A binder for this site on a response regulator from Sphingomonadaceae had to solve two chemical problems at once. It had to cover a largely nonpolar patch formed by a helix and a neighbouring loop, and it had to accommodate the charged groups around that patch, acidic along the helix and mostly basic in and beyond the loop.

Target sequence: MIIEDSATVRAVIEQIVEQEPHASVVGVAESAESARVLLDTTKPNIITLDLHMPGIGGMAFLSELHGMRRAPVVVVSSATTAGSTDAEEVVKRGAADWFDKHRIIAEAKQFRALLRRTIDKREKALLKGAYI

Starting binder, 72 residues: NNDYTEEEQEEYIELAYQTARRLVRNAGGGEEEEEEFIERLSEFIEEELKKIPDFADFLLEVLKYLERNFDQ

A model of the two together, with the target as the first chain:
């Protein structure tokens, strides 16, 4: 599931996911409000979240998504860069990982690997009966 | 500085083209609108490759170009 208000970034993520065998985008939300509706009707294995959406603060919504425990959340934002305070804060709030939005094309292979690694780690945890 | 293989460079440029086609379709455009935008994107790419030595910085400029055209 993609939670992102940028038409361009959504399209890039969709293209990257479609390169994976047996992977698909099950939902796209442009706001927190539409994301909540889609979570009731979709079963995502992973959520990508932008912190800079209109409406509620992205950090607050990250905490909400984590509290639901429906799927691991990867934050994709211009604010999440290596060593940044926002990268540290999203992990503290329960993000499974983060990615710099500005590098989404330039590091598309790394982003795809991050999504796969995140899904695999969650599946291993569930098989062991652990919740993260 | 990221080192990109020639194959990786081709793959990432193709990702940009496929993303552009998706954006035109999502905006309600047809084949003609796609081909017109792809031609404009191709011209932008040729110009920027001459100006920007770092491939990762070049792809960032491609992302910004797409945003300027589709993110309202």

All structures and effects described here came from a structure prediction model, and real binding may differ.

The binder's first helix lay against the target helix spanning A7 to Q19 and reached across to target K109. Its third helix met the target loop from H102 to A106 and continued to target T8. Each trial made substitutions in the best design so far, called the reference, and they were carried forward only if they improved on it.

Trial 1 made Q18→L/N26→Q in the first helix, where the original residues only grazed target Q15 and E14, respectively. The variant performed about as well as the reference in silico. Leucine packed against target Q15, and the longer glutamine formed a hydrogen bond to target E14, but these peripheral contacts apparently added little.

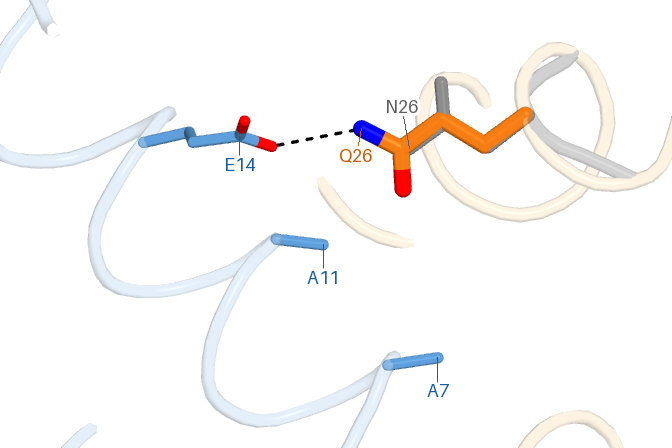
Binder N26→Q beside target A7, A11 and E14, with the old side chain gray, the new one orange and target residues blue. Each close-up shows one of several predicted models, with close polar atoms joined by dashes; some don't hold up in repeat predictions, and the text doesn't count them.

In trial 2, Y4→I/L66→E replaced a tyrosine that hydrogen-bonded to the backbone of target A106 and a leucine that met target T8 through both packing and a backbone hydrogen bond. The pair was predicted to destabilize the complex severely, and the binder could no longer be placed reliably. Losing the tyrosine hydroxyl or putting a charge at a packing position could each have been responsible.

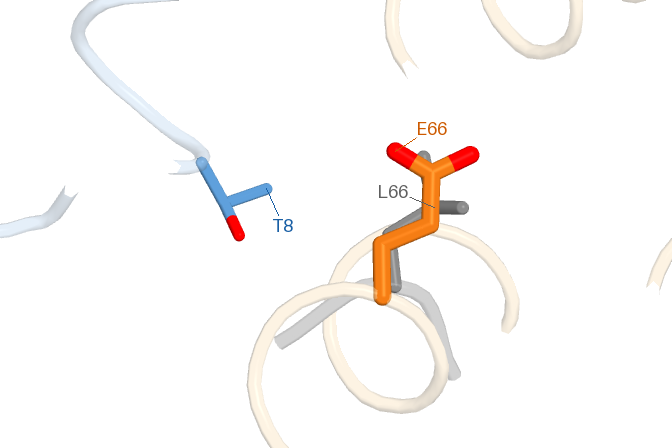
Binder L66→E next to target T8.

Trial 3 combined E8→M/R22→K/L59→K. Binder E8 had formed a salt bridge with target K109, binder R22 had bridged target E14 and E18, and binder L59 had rested on target I105 and A106. The variant greatly underperformed in silico, leaving its binding geometry uncertain. Methionine cannot form a salt bridge, lysine offers fewer hydrogen bonds than arginine, and a charge suits nonpolar neighbours poorly, so all three substitutions were plausible causes.

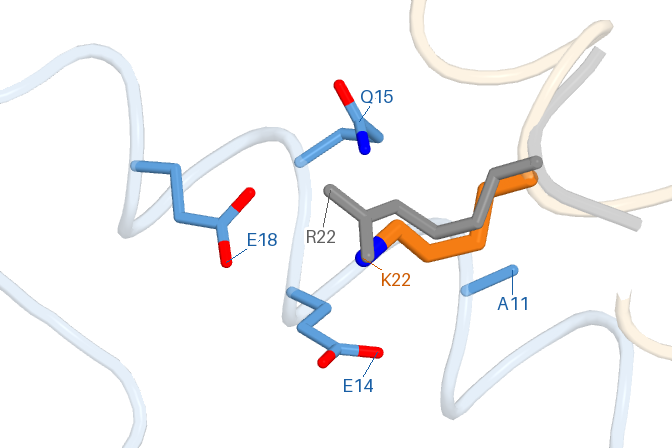
Binder R22→K with target A11, E14, Q15 and E18.

The substitutions of trial 4, E10→A/T19→I, altered a glutamate with no lasting target contact and a threonine lying against target A11 and V12. Predicted stability was essentially unchanged. Isoleucine additionally reached target Q15 and I105, but binder L15 lost its packing on target I16 and I105. The larger side chain seemed to redistribute contacts without improving the overall fit.

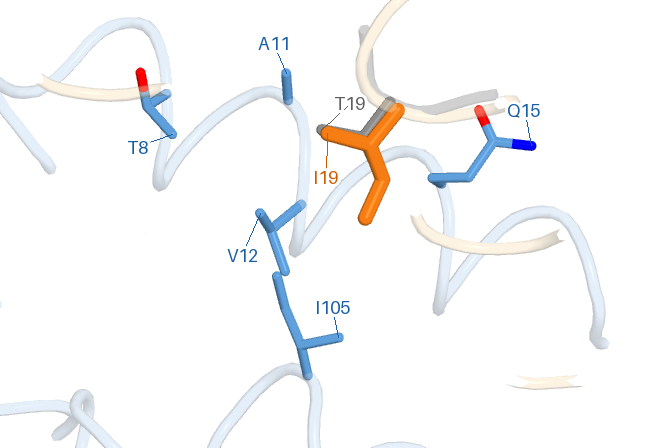
Binder T19→I among target T8, A11, V12, Q15 and I105.

Trial 5 introduced A56→P/L59→V/L60→R into the third helix. The alanine had brushed target R103 and A106, while binder L59 covered target I105 and A106 and binder L60 leaned on target H102. This design underperformed in silico. Valine kept both partners, but arginine scarcely reached target H102, and binder L63 lost target H102 and I104. Looser packing along the loop was a likely cause, perhaps aggravated by a positive charge near a basic stretch.

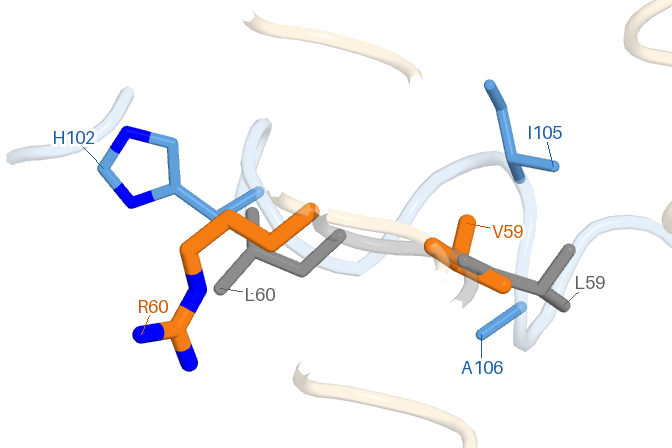
Binder L59→V/L60→R facing target H102, I105 and A106.

Trial 6 tested L15→A/R22→I/L63→M. Binder L15 had touched target Q15, I16 and I105, the arginine had paired with the two target glutamates, and binder L63 had nestled against target H102, I104 and I105. A large destabilization was predicted, and no dependable arrangement of the chains emerged. Shrinking one leucine while removing the arginine's charge probably cost both packing and salt bridges; the methionine's effect could not be separated.

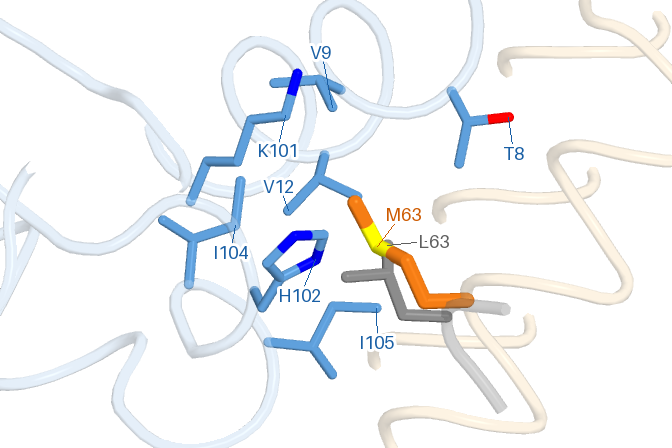
Binder L63→M amid target T8, V9, V12, K101, H102, I104 and I105.

In trial 7, E8→K/L23→Q changed the salt-bridge partner of target K109 and a leucine that covered target A7, T8 and A11. The variant underperformed by a wide margin in silico, and its position on the target was unresolved. Lysine would be expected to repel target K109, while glutamine would bring a polar amide onto a mostly nonpolar surface.

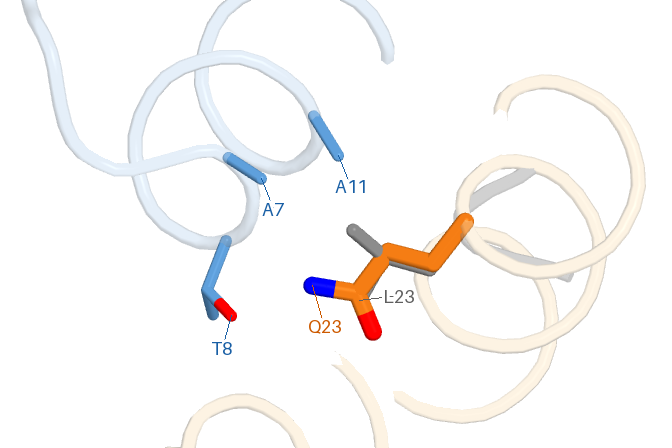
Binder L23→Q near target A7, T8 and A11, with the variant superimposed on the earlier design's pose.

Trial 8 made Q18→L/E67→M, at a glutamine that skimmed target Q15 and a glutamate that lay against target T8. The complex was predicted to be about as stable as before. Leucine and methionine packed against those same respective partners, suggesting that neither contact depended on a polar side chain.

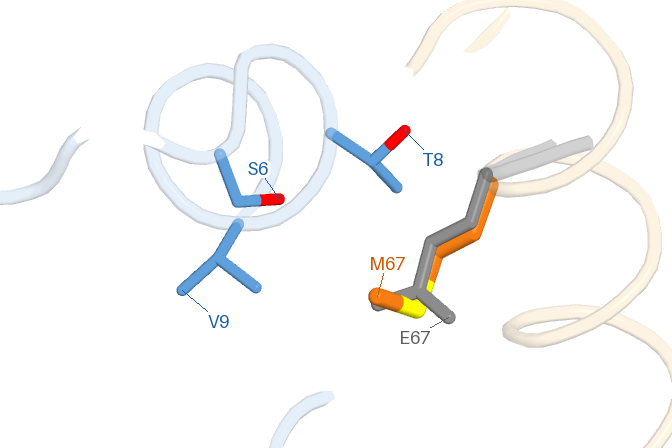
Binder E67→M alongside target S6, T8 and V9.

Trial 9 exchanged two residue types through Y12→T/T19→Y. The tyrosine had packed against target A108 and K109, and the threonine against target A11 and V12. The exchange was predicted to destabilize the complex strongly, and no trustworthy contacts could be assigned. Threonine may have been too short at binder position 12, or an aromatic ring too bulky at position 19, where isoleucine had been tolerated.

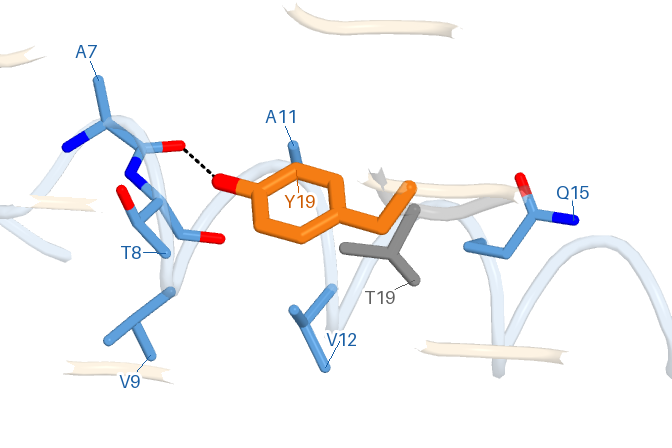
Binder T19→Y with target A7, T8, V9, A11, V12 and Q15.

With E8→Q/R22→E, trial 10 altered the residues that formed salt bridges to target K109 on one side and target E14 and E18 on the other. The design underperformed badly in silico. Glutamine made no persistent contact. The new glutamate still packed on the target helix and hydrogen-bonded to its Q15, but placed a negative charge beside target E14. Since much of the packing survived, lost charge complementarity was the likeliest explanation.

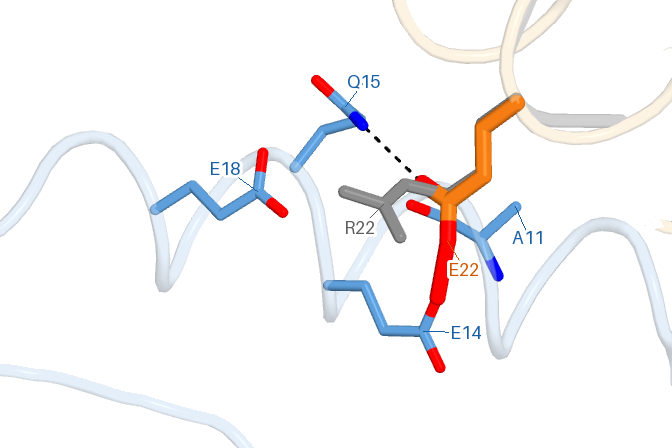
Binder R22→E opposite target A11, E14, Q15 and E18.

Trial 11 combined E6→A/F58→V/L60→M. Of the three original residues, only the leucine consistently touched the target, at H102. The substitutions were predicted to stabilize the complex, and all three entered the new reference. Methionine packed against both target H102 and R103, although binder L15 lost contact with target I105. A flexible, uncharged chain may have followed the loop more closely, but the other two substitutions could have contributed indirectly.

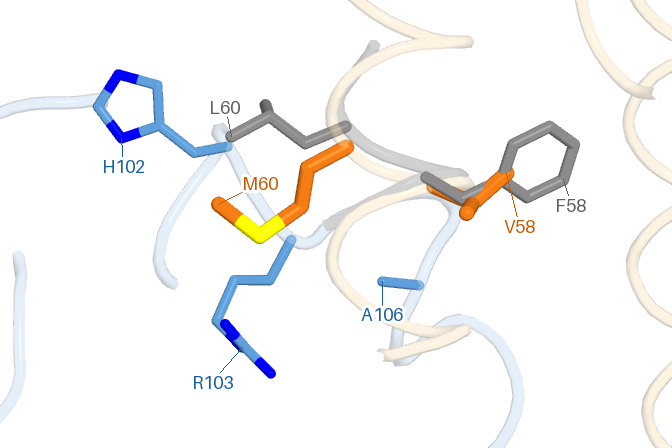
Binder L60→M/F58→V with target H102, R103 and A106.

In trial 12, L23→G/L66→M replaced two leucines, the first covering target A7, T8 and A11 and the second meeting target T8. The variant underperformed the reference in silico. Methionine preserved both the packing and the backbone hydrogen bond to target T8, whereas glycine kept only a glancing contact with target A11. Lost nonpolar coverage and glycine's low helix propensity probably outweighed the hydrogen bonds gained elsewhere.

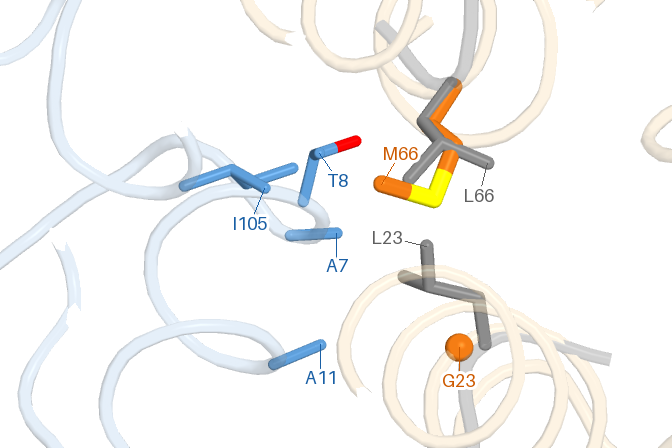
Binder L66→M/L23→G beside target A7, T8, A11 and I105.

Trial 13 applied Y12→L/L63→A. In the reference, the tyrosine packed against target I105, A108 and K109 and hydrogen-bonded to the backbone of that lysine, while the leucine contacted target H102, I104 and I105. Destabilization was predicted. Both replacements made only marginal contacts, suggesting that the smaller side chains fell short of the target surface.

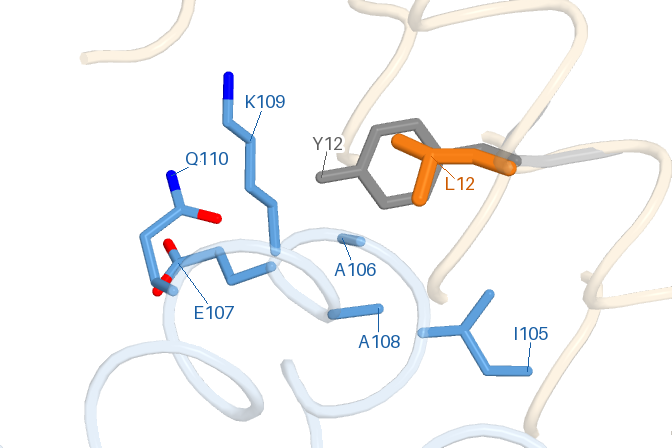
Binder Y12→L along target I105 to Q110.

Trial 14 tested Y4→P/L63→A, pairing the same alanine substitution with replacement of the tyrosine bonded to the backbone of target A106. In silico, this variant underperformed severely. Proline had no stable contact, alanine again hardly reached the target, and binder Y12 lost its hydrogen bond to the backbone of target K109. Comparison with trial 13 suggested that, alongside L63→A, Y4→P cost more than Y12→L, perhaps because it unsettled that whole end of the interface.

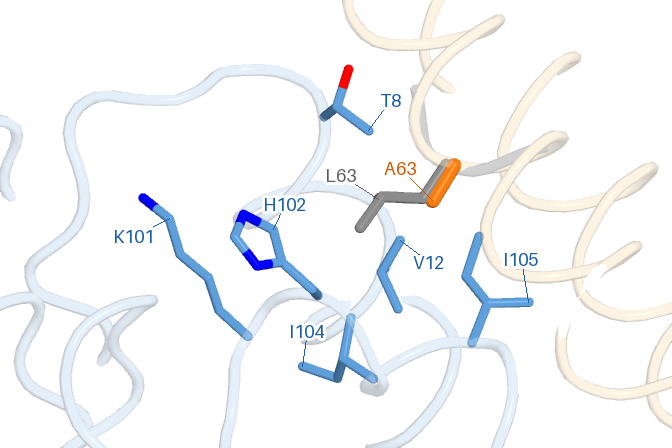
Binder L63→A among target T8, V12, K101, H102, I104 and I105.

Trial 15 introduced L15→F/M60→K/D71→L. The leucine had touched target Q15 and I16, and the methionine target H102 and R103. The aspartate had hydrogen-bonded to target S6 and T8 and to the backbone of target A7 and T8, capping the start of that helix. The combination was predicted to destabilize the complex greatly. Phenylalanine gained contacts, but lysine sat near the like charge of target R103, and binder L71 made no lasting contact. The salt bridge to target K109 also vanished. Repulsion and the missing cap plausibly overwhelmed any benefit from the ring.

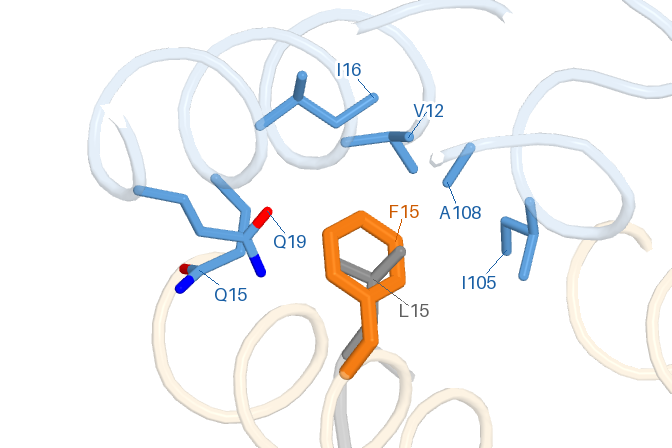
Binder L15→F with target V12, Q15, I16, Q19, I105 and A108.

In trial 16, N1→S/K51→E changed the binder's first residue and a lysine in its second helix, neither in regular contact with the target. The variant outperformed the reference in silico and replaced it, carrying both substitutions forward. Neither new residue engaged the target, so the contacts did not explain the gain.

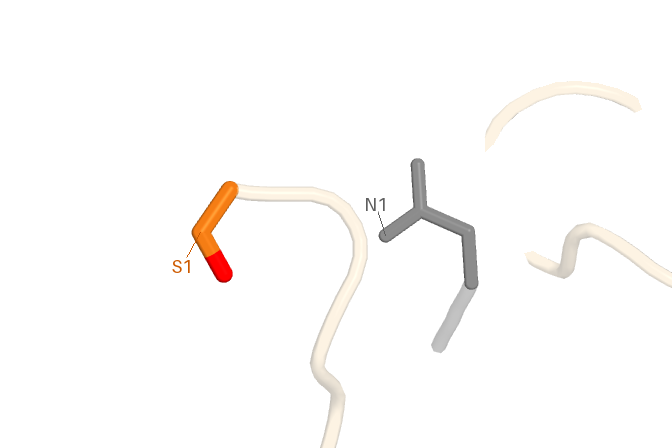
Binder N1→S, with the old binder superimposed on the new pose and no target residue near enough to draw.

Trial 17 made Y12→L/L63→E. The tyrosine had contacted target I105, A108 and the K109 backbone, and the leucine target H102, I104 and I105. These substitutions were predicted to destabilize the complex. Binder L12 again made only faint contact, while glutamate retained target H102 and I105 but lost I104. The missing tyrosine and the cost of partly burying a carboxylate were both reasonable explanations.

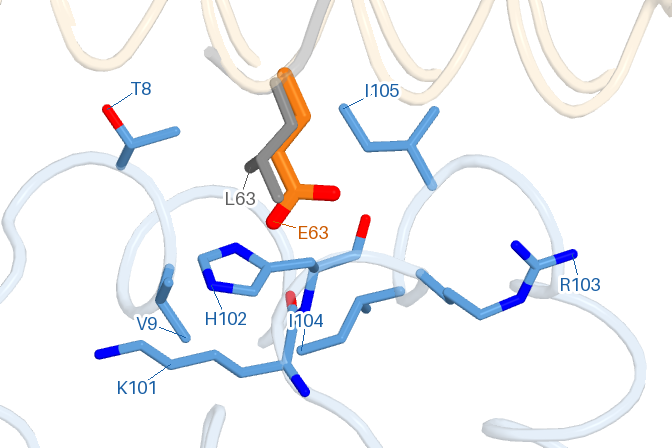
Binder L63→E near target T8, V9 and K101 to I105.

Trial 18 used Y4→R/L66→I at the residues hydrogen-bonded to target A106 and T8, respectively. It underperformed heavily in silico. Arginine kept the bond to the target A106 backbone but approached the positive target R103, and binder E8 and Y12 lost their polar links to target K109. Isoleucine packed against target T8 without the backbone hydrogen bond. Charge repulsion, or a β-branched residue distorting the helix end, may have shifted the binder.

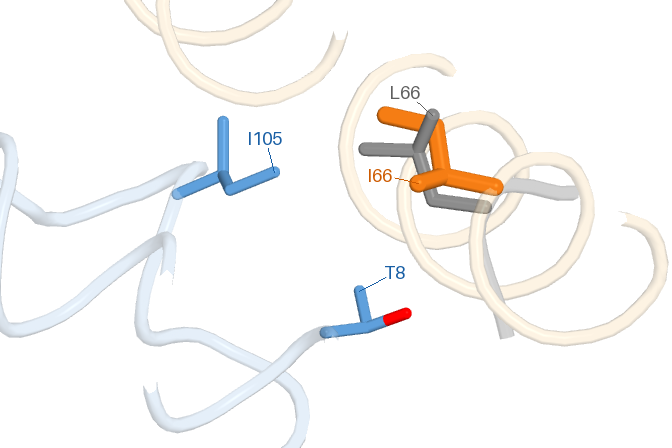
Binder L66→I with target T8 and I105.

Trial 19 brought together Q18→L/T19→I, where glutamine packed against target Q15 and threonine against target A11 and V12. The variant roughly matched the reference in silico. Leucine kept target Q15, and isoleucine touched target V12, Q15 and I105, but binder L15 and L23 lost contacts. As in trial 4, the isoleucine seemed to gain packing at its neighbours' expense.

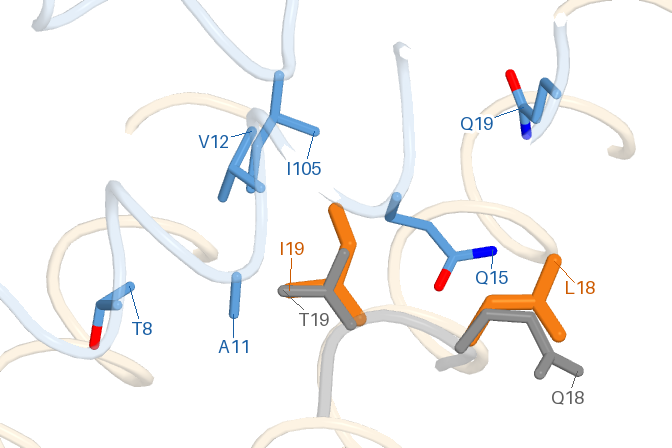
Binder T19→I/Q18→L facing target T8, A11, V12, Q15, Q19 and I105.

The best design overall was therefore that of trial 16, which carried N1→S/E6→A/K51→E/F58→V/L60→M and outperformed the starting binder in silico.

Final binder sequence: SNDYTAEEQEEYIELAYQTARRLVRNAGGGEEEEEEFIERLSEFIEEELKEIPDFADVLMEVLKYLERNFDQ

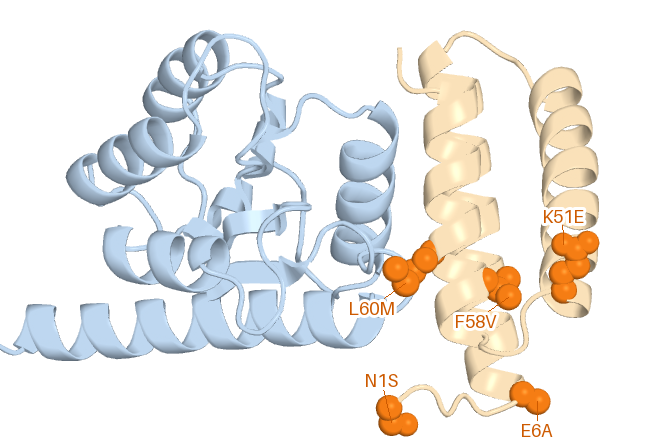
The whole final complex, with the target pale blue, the binder pale orange and side chains that differ from the start shown as orange spheres.

For this target, the predictions favored a nonpolar centre, with binder L15 and L23 on the target helix, binder L59, M60 and L63 on the target loop, and binder L66 against target T8. Around it they favored matched polar groups: arginine at binder position 22 for target E14 and E18, glutamate at position 8 for target K109, aspartate at position 71 to cap the target helix, and tyrosines at positions 4 and 12 to reach the backbone of target A106 and K109. Because substitutions were always made in groups, these individual assignments remained inferences.

Binder positions 18, 19, 26 and 67 tolerated moderately sized replacements without predicted gain. The predictions disfavored designs that shrank the central leucines, placed tyrosine at binder position 19, put charges on the nonpolar patch, broke the salt bridges, or brought a positive side chain near target R103 from binder position 4 or 60.